# Substitutions in a minibinder against arsenate reductase ArsC

The target is ArsC from a Rhodothermales bacterium, an enzyme that reduces arsenate to arsenite. The site is mostly loop, with a short stretch of helix beside it.

Target sequence: MPNPTVLFVCTHNSARSQLAEALLRHDHGDRFESFSAGTEETRVKPEALTVLEEIGVDTSPLFSKTVDRFVEEPADYVITVCDAAGEACPWLPARVKLVHHGFEDPSNETSSPEARVEAFRKTRDEIRGWLEETFSGEVPQL

Starting binder, 66 residues with two helices: QELRKYMKQMEDYYEQQLNEEAKKLEKSGLDGKEAEKEYKKFKKKMEKIYEKISKAFERKLKKQQQ

Co-folded model of the target and the binder:
Amino acid sequence: MPNPTVLFVCTHNSARSQLAEALLRHDHGDRFESFSAGTEETRVKPEALTVLEEIGVDTSPLFSKTVDRFVEEPADYVITVCDAAGEACPWLPARVKLVHHGFEDPSNETSSPEARVEAFRKTRDEIRGWLEETFSGEVPQL
Amino acid sequence: QELRKYMKQMEDYYEQQLNEEAKKLEKSGLDGKEAEKEYKKFKKKMEKIYEKISKAFERKLKKQQQ
């Protein structure tokens, strides 16, 4: 019996959705299979890798990818994570539930390298807290 | 049956996102003209996404039912 699948979606699949994928896999991977995707193939932001690695999260499986495969095989849960003003986040149908839960884009922080990493760290912690509330039980609280 | 479920899910999600963006714009401090302009811009982006994904999904499910 395979674990339920969870897909996090944002346009570029470079920061927020990658953080969510990695954190769900790290904290709840025994019960859920985690993925992320976007509509544009880009690169995982180095700051996302940094803030995951500093708390011991495995980043080796992370890469930016498009949603094409998830049209063919829908995930059980689809969560759209974009939330900047006017940001139109792509979505896909889900076998069980399609929801939106947005997070602020840490890539918007450009004042210094240190401030930027701190913005990614804050977003990481916000995502991790929400994932704990949502996925700590057998059935996601969506 | 399965196609109807997915299409309804996608339509409900689309409408929910349009409503949420309208609420954000009401709270944004933009004047009514600027808020309407931003809403239409957002809606146009969402329509493009909706059309692309729903067509792809409809084609896949209709093939599976044949």

In the starting model, both binder helices lie against the target loop running from G86 to P93, and helix 2 also reaches the target's V71 and E72. However plausible, all structures and binding effects here are computed predictions, not measurements. Each mutant is made from the running best and compared with it.

## K45E

With K45E, the predicted association with the target seems to hold. The helix 2 lysine rests against target A88, which glutamate only grazes. Neither has a charged partner, which may explain why reversing the charge matters little. The starting design remains the running best.

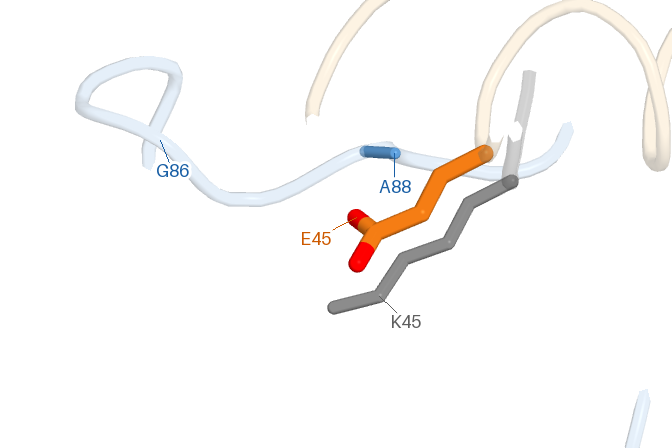
K45E near target G86 and A88, with the old side chain gray, the new one orange and target residues blue. Only one of the repeated predictions is pictured each time, with dashes for its possible hydrogen bonds; the description keeps to bonds found in a majority of the models.

## Q1N, M10S, E21Q and K24R

If the binder receives Q1N, M10S, E21Q and K24R, it is expected to bind more strongly. On helix 1, M10 lies against target W91 and P93, whereas the small, polar S10 hydrogen-bonds to W91. Binder Q21 gives up glutamate's hydrogen bond to the target's G86 backbone and only brushes A84 and A85. Binder R24 leans on those alanines, replacing lysine's salt bridge with target D83. Position 1 has no lasting contact either way. No single substitution can take the credit, and all four are carried forward.

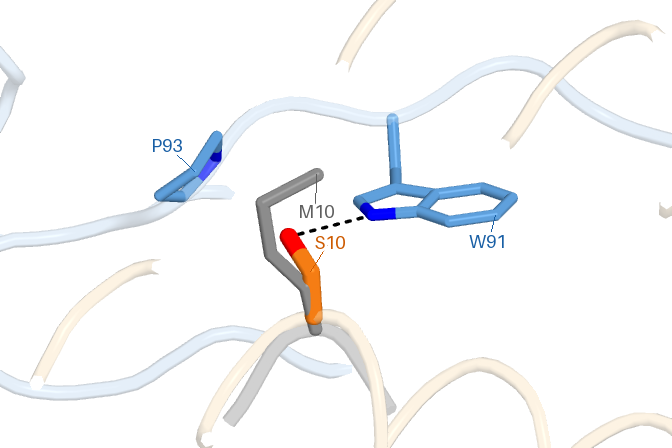
M10S beside target W91 and P93.

## Q9Y

For the binder carrying Q9Y, predicted association is strongly disfavored relative to the running best. On helix 1, Q9 hydrogen-bonds to the backbone of target A94. Tyrosine bonds to the target's L98 backbone instead and touches P93, while binder Y13 loses target V99 and H100. The rigid ring may be displacing its neighbor. Q9 stays.

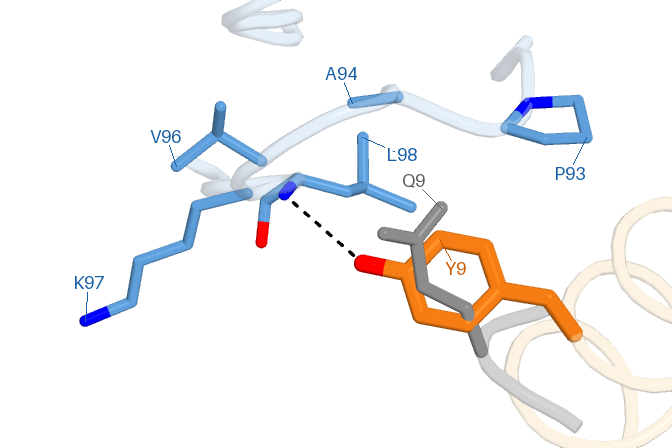
Q9Y among target P93, A94 and L98.

## Y6I

Y6I makes the binder a worse predicted partner for the target. The helix 1 tyrosine spans target P74, P93, A94 and R95, but isoleucine reaches only P93. Binder F57 and K60 also lose their packing against target V71. In this pose, the lost coverage probably outweighs gains such as a salt bridge from binder K63 to target E72. The substitution is dropped.

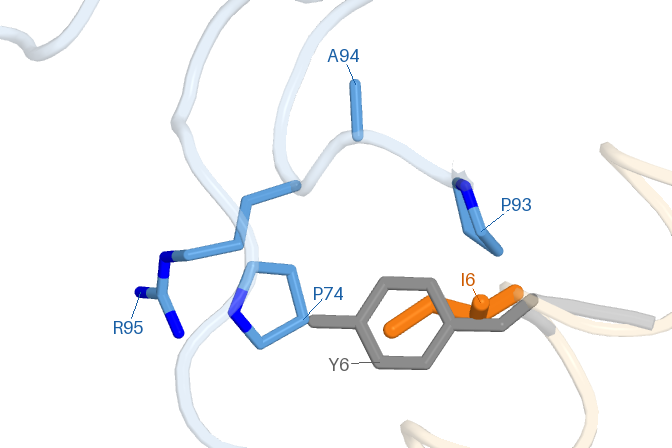
Y6I with target P74, P93, A94 and R95.

## Q64N

With Q64N, the modelled association seems about the same. Near the end of helix 2, glutamine touches target E72, while the shorter asparagine makes no stable contact. That peripheral touch appears dispensable. The running best is unchanged.

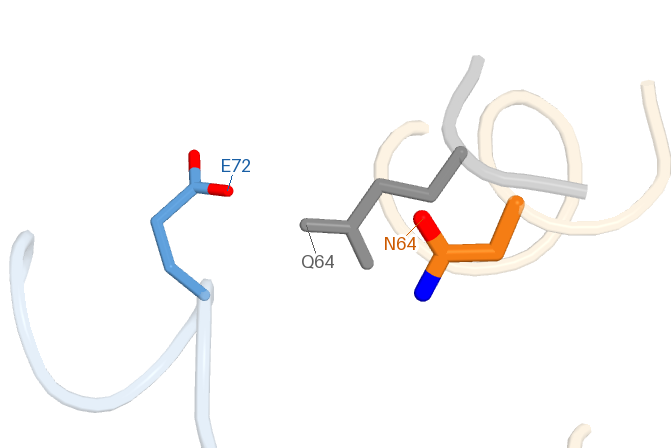
Q64N near target E72.

## Y13R, Y50Q and I53R

If the binder takes Y13R, Y50Q and I53R, it is predicted to bind far less strongly. All three original side chains touch target W91, and binder Y13 also hydrogen-bonds to target T80. The mutant cannot be placed reliably, so its contacts are unknown. Surrounding a tryptophan with charged and polar groups plausibly spoils its hydrophobic cover. None is kept.

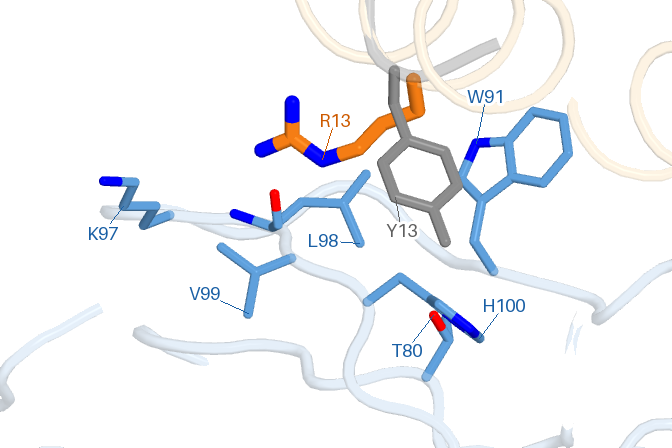
Y13R laid onto the earlier design's pose, with target T80, W91, L98 and H100.

## Q21M, Y50F and F57N

For the binder carrying Q21M, Y50F and F57N, computed association is heavily disfavored. Binder M21 settles against target G86, and F50 keeps tyrosine's contact with target W91. On helix 2, however, F57 covers target V71, P74 and P93, whereas asparagine scarcely reaches P93. Uncovering this nonpolar patch is a likely cause, though the mutant does not isolate it. The running best stands.

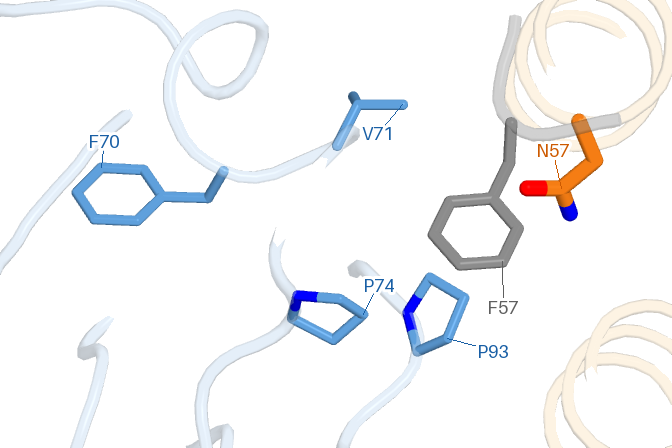
F57N facing target V71, P74 and P93.

## Q9M

Q9M is predicted to make the binder bind better. Glutamine contacts target A94 and L98, while methionine lies against target W91, and the pose shifts. Binder Y6 gains W91, S10 loses its hydrogen bond to it, and Y13 moves its hydrogen bond from target T80 to the C89 backbone. A flexible nonpolar chain may fit against the tryptophan in a way that glutamine and tyrosine do not. This mutant becomes the running best.

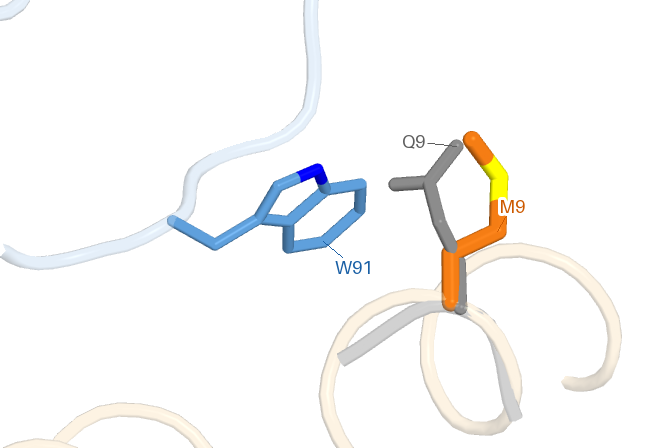
Q9M at target W91, with the old binder laid onto the new pose.

## Y6E, Y13N and K63R

With Y6E, Y13N and K63R, predicted association seems to improve. Binder position 6 keeps target P93 but releases W91, and position 13 keeps target W91 but releases C89 and P90. Binder R63 preserves lysine's salt bridge with target E72.

Meanwhile, binder Q17 takes over the hydrogen bond to the target's C89 backbone, and binder I53 moves from target V67 and V71 to T39 and P90. Smaller side chains on helix 1 may let the binder settle differently, but the individual effects cannot be separated. All three are carried forward.

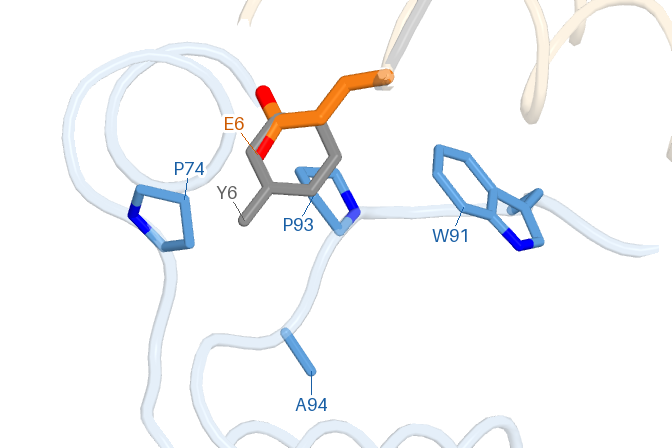
Y6E with target P74, W91, P93 and A94.

## F57Y

If the binder is given F57Y, it is expected to bind much less strongly. Phenylalanine touches target V71, W91 and P93, and tyrosine loses W91. New contacts elsewhere, including a hydrogen bond from binder R24 to the target's A84 backbone, do not appear to compensate. Tyrosine adds only a hydroxyl, which is probably costly to fit into this nonpolar patch. F57 stays.

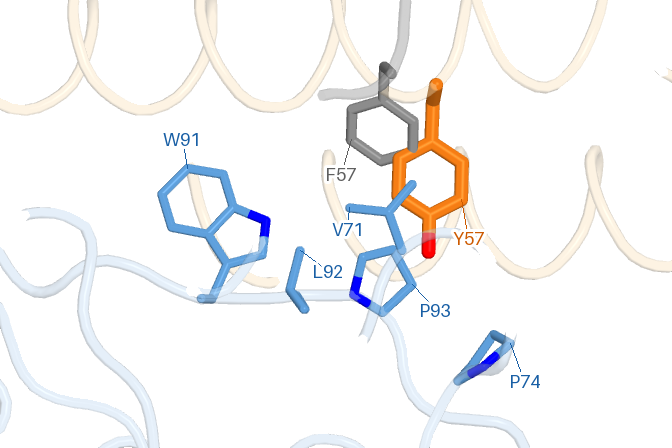
F57Y among target V71, W91 and P93.

## N13S, Q21Y and F57Y

For the binder carrying N13S, Q21Y and F57Y, modelled association is strongly disfavored. In the running best, N13 and F57 both touch target W91, and Q21 skims target G86. The mutant yields no trustworthy pose for comparison. F57Y is damaging alone and could account for the result, leaving the other two effects unknown. The set is discarded.

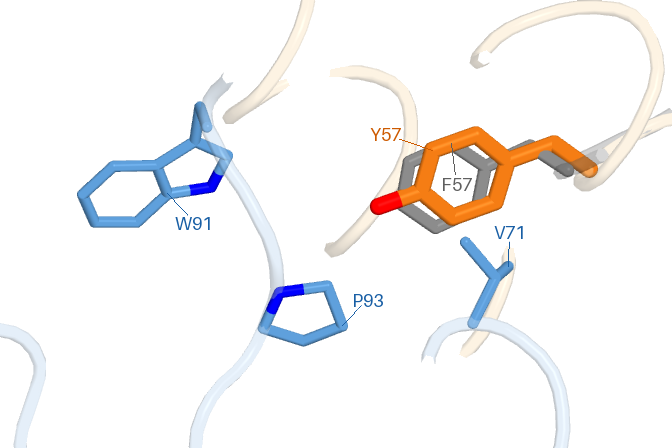
F57Y with target V71, W91 and P93.

## E6I, F57A and R59K

Together, E6I, F57A and R59K make predicted binding far worse. Beforehand, binder E6 touches target P93, F57 fills the patch beside it, and R59 forms a salt bridge with target D68. Afterward, the binder's placement is uncertain. Lysine keeps the positive charge, so loss of the phenyl ring is a likelier, though unproven, cause. None is retained.

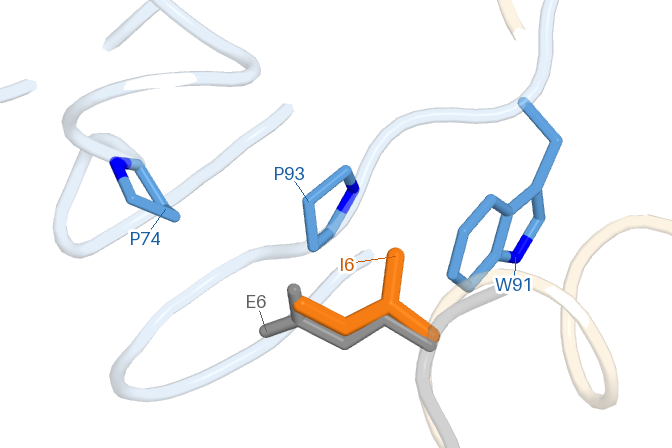
E6I laid onto the earlier design's pose, near target P74, W91 and P93.

## N13L, Q21H and I49L

With N13L, Q21H and I49L, computed association seems to deteriorate sharply. The binder adopts a different pose, with L13 spreading from target W91 to A88 and P90, and H21 finding no steady partner. On helix 2, I49 sits against target T11, A88, C89 and P90, whereas leucine meets target T39 and V67. Side-chain branching may matter here, but any of the three could drive the move. The running best stands.

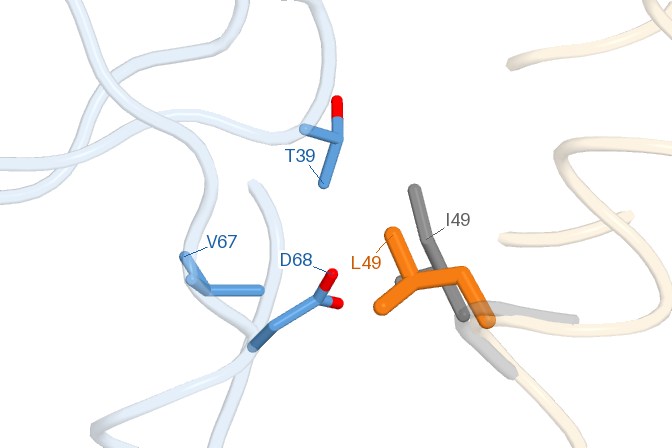
I49L with target T39, V67 and D68, the old binder laid onto the new pose.

## Q21F

If the binder receives Q21F, it is predicted to bind less strongly. Phenylalanine presses on target G86, which glutamine only skims. Binder R24 loses G86, while binder Q17 gains packing against target C89. These exchanges do not clearly explain the decline. Q21 stays.

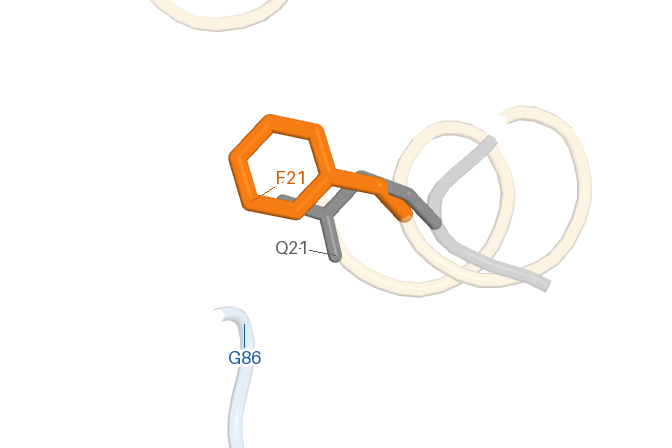
Q21F beside target G86.

## N13D, Q21Y, I53V and F57Y

For the binder carrying N13D, Q21Y, I53V and F57Y, predicted association falls far below the running best. In an altered pose, binder D13 touches target W91 and L98, and Y21 hydrogen-bonds to the target's A85 backbone. Binder position 53 leaves target T39, P90 and L92 for V71, W91 and P93, while binder Y57 hardly reaches the surface. Valine thus occupies phenylalanine's former patch, perhaps as a poor stand-in. None is carried forward.

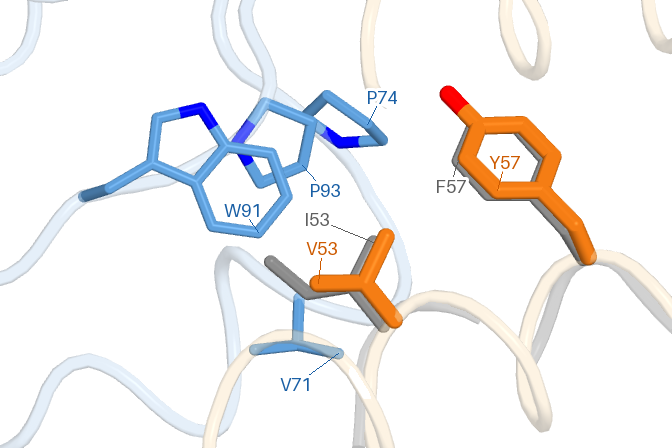
I53V and F57Y with target V71, P74, W91 and P93, the old binder laid onto the new pose.

## A56N

A56N is expected to make the binder bind far worse. The helix 2 alanine nestles against target D68 and V71, and the mutant has no dependable pose. A space suited to a methyl group may be too tight for a polar amide, and asparagine also favors helices less. A56 stays.

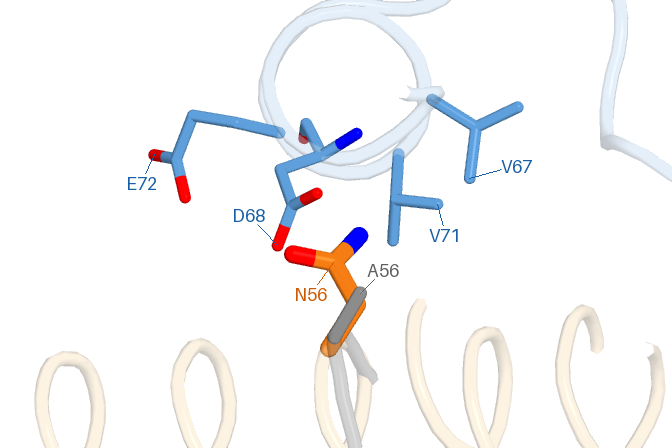
A56N laid onto the earlier design's pose, with target V67, D68, V71 and E72.

## The resulting design and what ArsC wants

The overall best carries Q1N, Y6E, Q9M, M10S, Y13N, E21Q, K24R and K63R, and is predicted to bind far better than the start.

Final sequence: NELRKEMKMSEDNYEQQLNEQAKRLEKSGLDGKEAEKEYKKFKKKMEKIYEKISKAFERKLKRQQQ

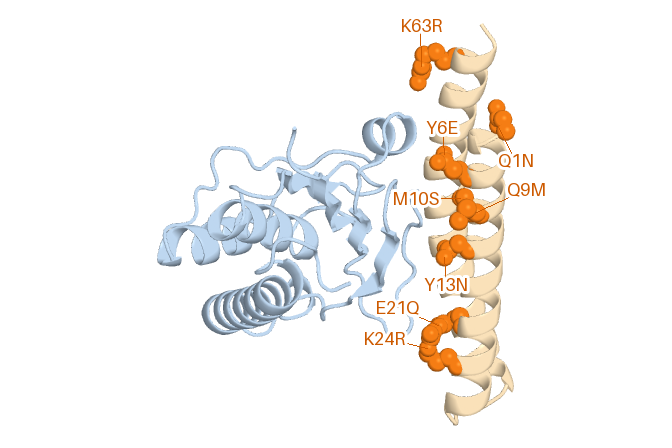
The whole final complex, with the target pale blue, the binder pale orange and side chains that differ from the start as orange spheres.

The predictions favor a binder built around target W91 and its loop. Helix 1 meets the tryptophan with flexible, nonpolar M9, the only substitution shown to help on its own, and with small, polar S10 and N13. Binder Q17 offers an amide to the loop's backbone.

On helix 2, the favored design covers the loop with hydrophobic F42, M46, I49 and I53. It keeps a small alanine at 56 and phenylalanine at 57, against target V71, W91 and P93. Positive side chains line the edge, with binder K52 and R59 pairing with target D68, R63 pairing with target E72, and K60 hydrogen-bonding to the nearby backbone.

The predictions disfavor tyrosine at binder positions 9 and 57, phenylalanine at 21 and asparagine at 56, as well as isoleucine at 6 in the earlier pose. Every mutant that replaces F57 is predicted to bind far worse, whereas binder positions 45 and 64 tolerate the substitutions tried.